Student: The target is the Bet v I/Major latex protein domain-containing protein from Selaginella moellendorffii.

Target sequence: MVAGSVATELQIKVPLERVWKAIKDSNNMFPKALPDAFTSVQTVEGDGKVGSVRLVHFGPGTYAKEKLESLDESNHSVVLSTIEGGPIGSLFSSQTATISLKPVEDSGTKVTWSIAYDSLVEDPPLDRMKGNAEKIMRGVEAYLLSNKDYTE

Starting minibinder: MSEEEREELRDFIRKFYKESEEDGDDDEALEELREILRRFVKSEEEYEEIVEFFERRRGEDLFMPVVALISYLLNQ

Predicted complex (target, then binder):
Amino acid sequence: MVAGSVATELQIKVPLERVWKAIKDSNNMFPKALPDAFTSVQTVEGDGKVGSVRLVHFGPGTYAKEKLESLDESNHSVVLSTIEGGPIGSLFSSQTATISLKPVEDSGTKVTWSIAYDSLVEDPPLDRMKGNAEKIMRGVEAYLLSNKDYTE
Amino acid sequence: MSEEEREELRDFIRKFYKESEEDGDDDEALEELREILRRFVKSEEEYEEIVEFFERRRGEDLFMPVVALISYLLNQ
């Protein structure tokens, strides 16, 4: 197994606090923003706070269980580990994602999405993982720009 | 599932990952996936649901859904 990490960074045209509210409500937000990618997202263990586990469904036989490892209000950072499904067992023996937000001028947000992993394969698909993260955040951007959710 | 079968599924992911990078031949990979599903999914109903899901989404980047599906089979 080979430990590693990959990160991508993008700017979206939505104010930081609105993006942060949306990310904290991602169980409801992701199925609305990307209905073709997320069939459902539901907390299945715990109360939705740190330590909770959520079940993310992408379609028949395609799911991930993710544990909320930390939520940092001061730094607008969230850490989720995949404990079952997703790439676990096929690509990785462990995976942890961190999403961090910083404000940019003109009321935008810089999003950094990083993934730390222990790989079961020699050359994990880093560009595809970065592209997937970018695709998700572009979908979130489009949703927020065309809707009024999370404006308060 | 035997350990040999588990390695076969991991080998498929390595091959699928490599073939997807080389562009334009998802049809061969998806056909191999269908053969894998026939071998490892016991329910005909589940098999048809999964195949229909991937057929409905042809033309999309299906790499991560395939990765998740193989992980699901490995957890059976």

All structures and binding effects here are computed predictions, not laboratory measurements.

The first mutant combines F53W, R57W and F63W. Binder Phe53 lies against target Phe58, Gly59 and Pro60, Arg57 grazes target Asp36 and Phe58, and Phe63 meets target Leu91, Pro125 and Arg128. What happens?

Tutor: Predicted affinity is far lower, so the starting design remains the baseline. The binder can no longer be placed reliably. Three bulky tryptophans may overcrowd the interface, though none can be blamed individually.

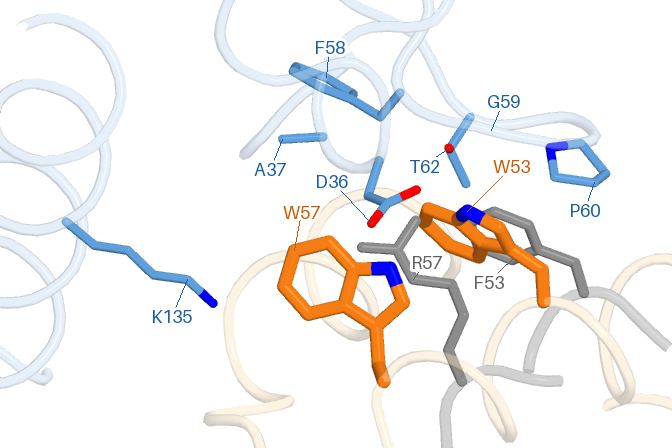
F53W and R57W near target Asp36, Phe58 and Pro60, with old side chains gray, new ones orange and target residues blue. In every panel, a dashed line is a polar contact in that particular model; only those that persist from model to model count as bonds in the text.

Student: What about Y17Q with P65Y? Binder Tyr17 lies along target Asp123 to Pro125, hydrogen-bonding to the Asp123 backbone, while Pro65 hardly reaches target Thr62.

Tutor: This pair has higher predicted affinity and becomes the baseline. Gln17 only brushes the target, but Tyr65 rests on target Phe58. Binder Ile13 also gains target Ser90, and binder Ser20 hydrogen-bonds to target Arg128. Aromatic packing may help, although the substitutions' effects cannot be separated.

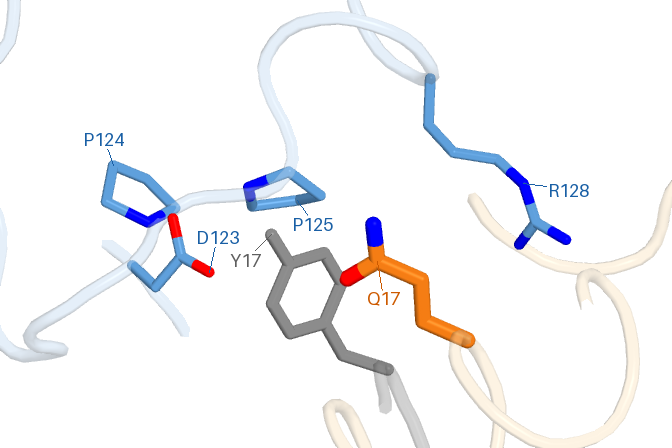
Y17Q beside target Asp123, Pro124, Pro125 and Arg128.

Student: In binder helix 1, Arg10 hydrogen-bonds to the target's Gly89 backbone. Does R10Q matter?

Tutor: Predicted affinity is about the same, and the baseline stays. Glutamine keeps that bond, suggesting it needs no positive charge.

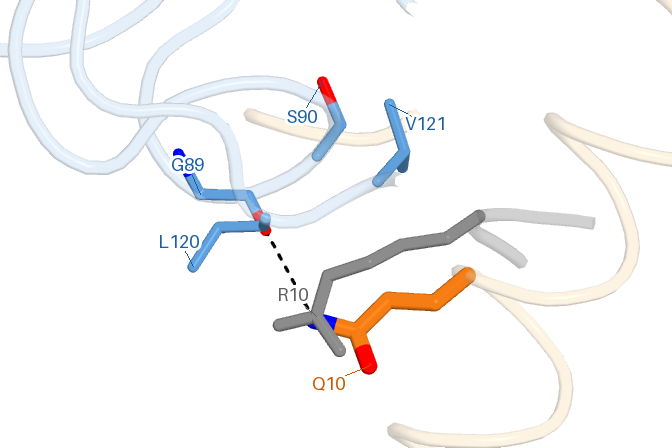
R10Q near target Gly89, Ser90, Leu120 and Val121.

Student: And L69F, in helix 4, where leucine touches target Gly61?

Tutor: It comes out lower in predicted affinity. The ring still meets Gly61, but binder Arg10, Ile13 and Ile70 lose contacts with target Gly89 and Ser90. The extra bulk may nudge the binder off that loop.

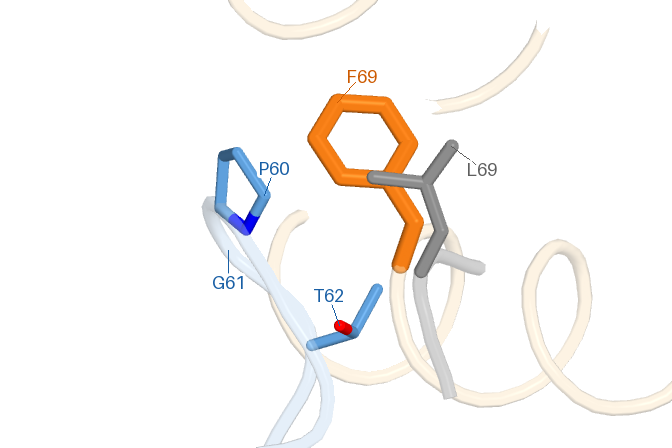
L69F beside target Pro60, Gly61 and Thr62.

Student: Next are E19R, M64F and A68P. Binder Glu19 has no stable target partner, Met64 touches target Asn132, and Ala68 sits against target Thr62 and Gly86.

Tutor: Together they give lower predicted affinity. Phe64 adds target Arg128 and Pro68 adds target Phe58, which binder Tyr65 loses. Proline lacks a backbone hydrogen-bond donor and could distort helix 4, but its effect is not isolated.

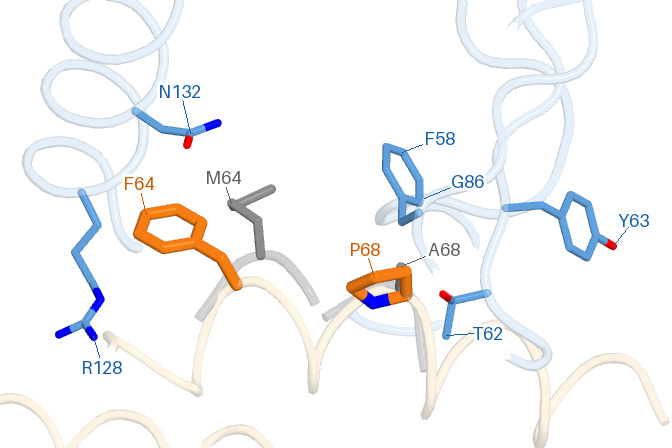
A68P and M64F with target Phe58, Thr62, Gly86, Arg128 and Asn132.

Student: How about M64H with S71E? Binder Met64 contacts target Asn132. Ser71 touches target Gly85 and hydrogen-bonds to the target's Ser90 and its Gly86 and Ile88 backbone.

Tutor: Predicted affinity is much lower. His64 gains a backbone bond to target Arg128, but Glu71 loses both of serine's backbone bonds, and binder Arg10 and Val67 lose their bonds to the same loop. A long, charged side chain probably fits poorly there.

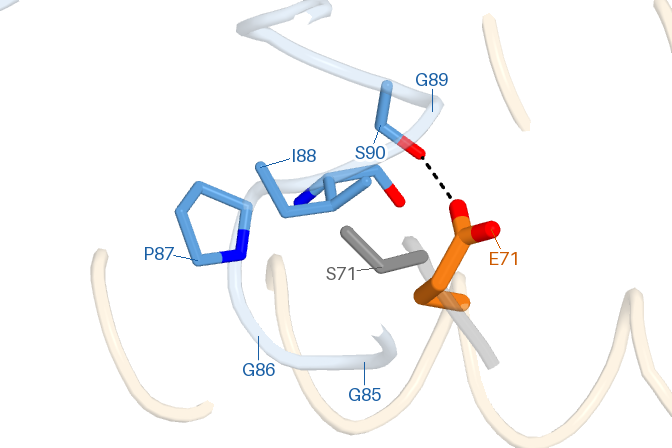
S71E at the target loop from Gly85 to Ser90.

Student: Asp61, in a binder loop, only skims target Arg128. What does D61N do?

Tutor: It lowers predicted affinity. Asparagine skims Arg128 too, and binder Glu21 gains a salt bridge to it, so contacts don't explain the drop. Losing negative charge near arginine might.

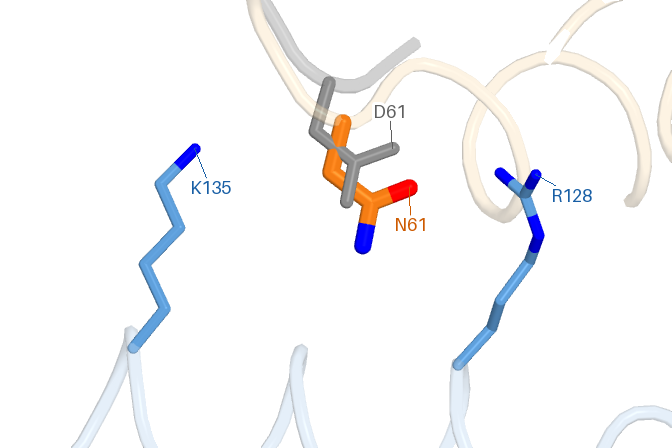
D61N near target Arg128 and Lys135.

Student: Back at binder Arg10, bonded to the target's Gly89 backbone, what about R10Y?

Tutor: Predicted affinity is essentially unchanged, so arginine stays. Tyrosine preserves the bond and leans on target Ser90. Several hydrogen-bond donors apparently serve here.

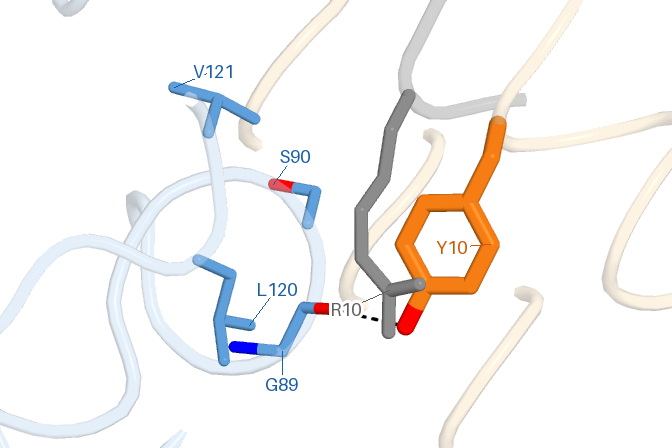
R10Y near target Gly89, Ser90, Leu120 and Val121.

Student: And M64F alone, replacing the methionine against target Asn132?

Tutor: Predicted affinity is higher, making this the baseline. The ring spans target Arg128, Met129 and Asn132, probably covering more of that helical surface. The earlier loss with M64F therefore likely comes from E19R, A68P or both.

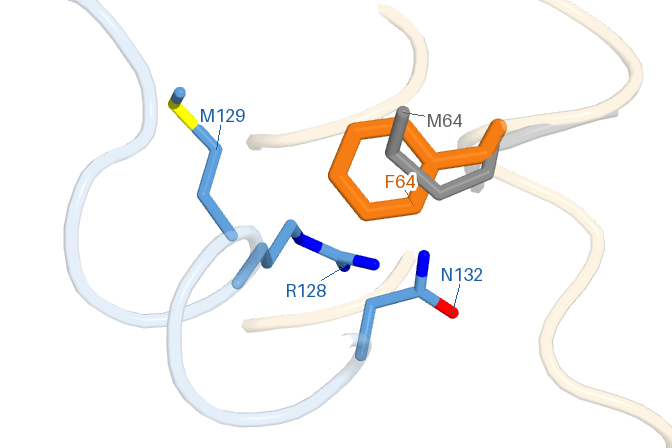
M64F beside target Arg128, Met129 and Asn132.

Student: Consider S20D, E49S and S71N. Binder Ser20 hydrogen-bonds to target Arg128, Glu49 touches target Pro60, and Ser71 bonds to target Gly86, Ile88 and Ser90.

Tutor: This mutant's predicted affinity is far lower. Asp20 forms a salt bridge with Arg128, Ser49 retains Pro60, and Asn71 keeps serine's hydrogen bonds. Yet binder Arg10, Ile13 and Val67 lose interactions with target Gly89 and Ser90, as in the S71E mutant. That hints that larger residues at 71 disturb their neighbours' fit.

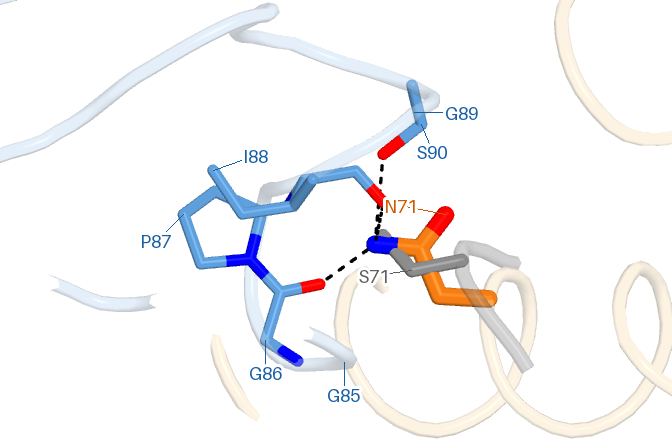
S71N at the target loop from Gly85 to Ser90.

Student: What of F64M with I70V? Binder Phe64 covers target Arg128, Met129 and Asn132, and Ile70 touches target Ser90.

Tutor: Lower predicted affinity follows. Met64 reaches only Asn132, while Val70 still meets Ser90. Giving up the ring could account for this, leaving valine's effect uncertain.

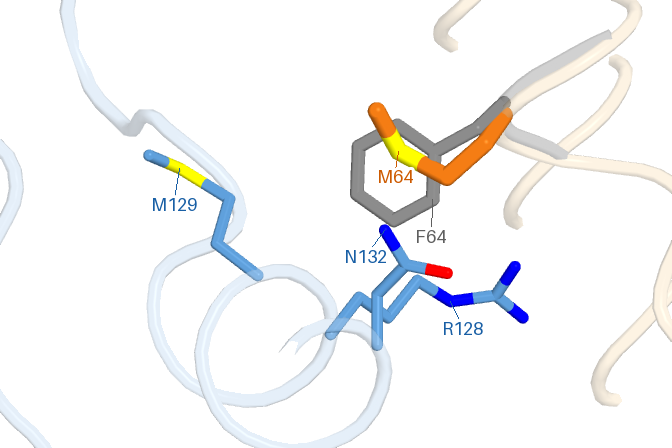
F64M beside target Arg128, Met129 and Asn132.

Student: And Q17I with F63D? Binder Gln17 brushes target Pro125 and Arg128, while Phe63 rests against both.

Tutor: Predicted affinity is lower than the baseline's. Ile17 contacts target Leu91 and Pro125, while Asp63 salt-bridges to Arg128 but leaves Pro125. Binder Arg10 also loses its bond to target Gly89. Charge pairing may not replace nonpolar packing at 63.

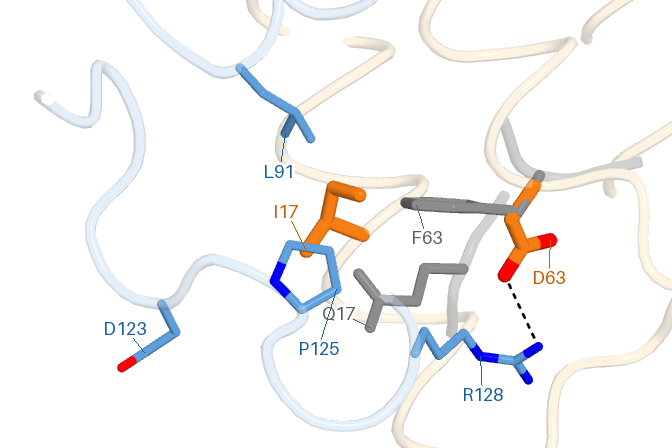
Q17I and F63D with target Leu91, Asp123, Pro125 and Arg128.

Student: Now F53Y, F63I and F64Y. Binder Phe53 covers target Phe58 to Pro60, Phe63 meets target Pro125 and Arg128, and Phe64 spans target Arg128, Met129 and Asn132.

Tutor: There is little change in predicted affinity, and the baseline holds. Tyr53 adds a hydrogen bond to the target's Phe58 backbone, Ile63 keeps only Arg128, and Tyr64 contacts Phe58 and Asn132. Gains and losses may cancel, or each substitution may be tolerated.

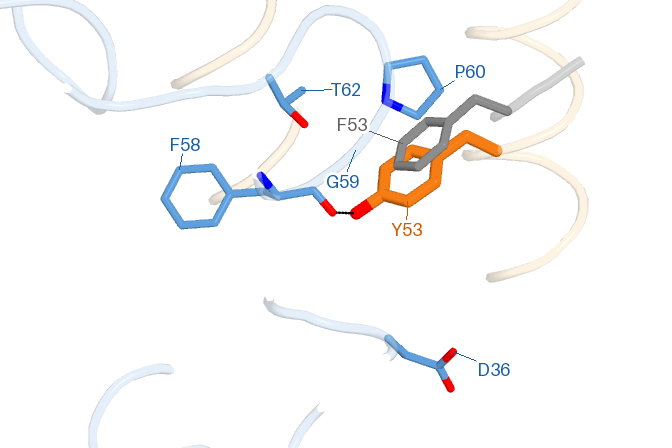
F53Y near target Phe58, Gly59 and Pro60.

Student: How do F63L, A68M and N75R fare? Binder Phe63 touches target Pro125 and Arg128, Ala68 meets target Thr62 and Gly86, and Asn75 scarcely reaches target Tyr63 and Glu84.

Tutor: They give higher predicted affinity, and all enter the baseline. Leu63 keeps both partners, Met68 adds target Phe58 and Tyr63, and Arg75 salt-bridges to Glu84, although binder Ser71 loses its bond to Gly86. Flexible nonpolar filling and complementary charge are plausible reasons, but neither is isolated.

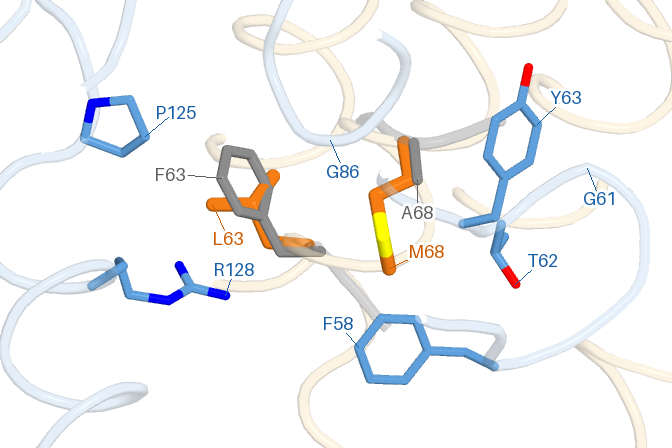
A68M and F63L with target Phe58, Thr62, Tyr63, Gly86, Pro125 and Arg128.

Student: What about E21W, I50M and I70H? Binder Glu21 salt-bridges to target Arg128, Ile50 touches target Pro60, and Ile70 meets target Ser90.

Tutor: Predicted affinity ends up lower. Met50 retains Pro60 and His70 hydrogen-bonds to Ser90, but Trp21 finds no lasting partner. Binder Ile13 loses target Ser90 and Leu91, and binder Val67 loses its bond to Ser90. The missing salt bridge or the looser loop contact could be responsible.

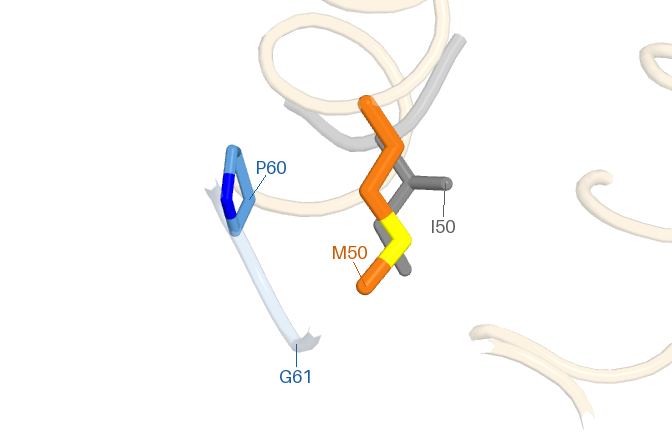
I50M beside target Pro60 and Gly61.

Student: And R14K with F53H? Binder Arg14 grazes target Glu122, while Phe53 lies across target Phe58, Gly59 and Pro60.

Tutor: The pair is lower in predicted affinity. Lys14 remains peripheral, His53 keeps only Pro60, and binder Tyr65 loses target Phe58. Histidine's smaller, more polar ring probably covers this patch less well.

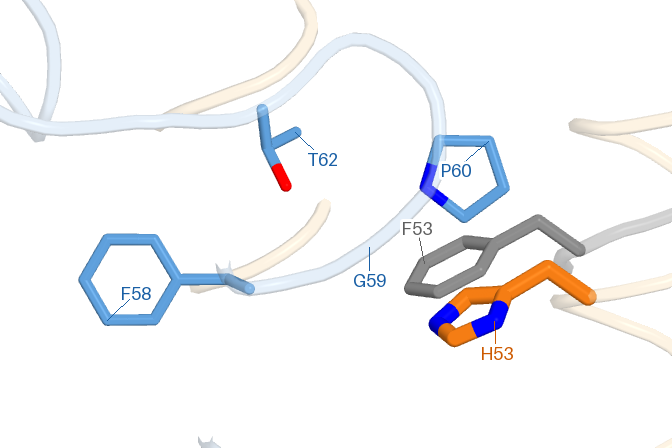
F53H near target Phe58, Gly59, Pro60 and Thr62.

Student: Which design is best overall?

Tutor: The one carrying Y17Q, F63L, M64F, P65Y, A68M and N75R. Its interface is confidently modelled, and its predicted affinity is far higher than the starting design's.

Final sequence: MSEEEREELRDFIRKFQKESEEDGDDDEALEELREILRRFVKSEEEYEEIVEFFERRRGEDLLFYVVMLISYLLRQ

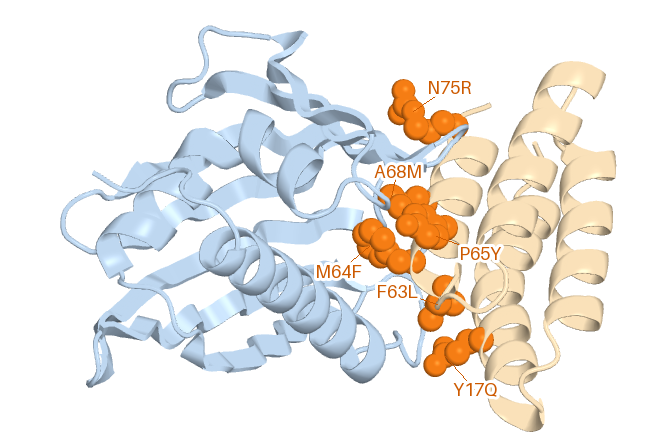
The final complex, with the target pale blue, the binder pale orange and side chains that differ from the start as orange spheres.

Student: So what does this target want from a binder?

Tutor: The predictions favor broad packing around target Phe58 to Tyr63, supplied by binder Phe53, Tyr65 and Met68. Binder Phe64, the only gain shown by a lone substitution, first covers the target's Arg128 helix but meets Phe58 in the final model.

At the target's Gly85 to Leu91 loop, they favor a small Ser71, nonpolar Ile13, Val67 and Ile70, and a hydrogen-bond donor at binder position 10. Elsewhere they favor a nonpolar binder residue 63 against target Pro125, acidic Glu21 and Asp61 near target Arg128, and Arg75 opposite target Glu84.

They disfavor phenylalanine at binder position 69 and asparagine at 61. Less certainly, because these come from combined substitutions, they disfavor larger residues at 71, proline at 68, histidine at 53, aspartate at 63 and several tryptophans at once.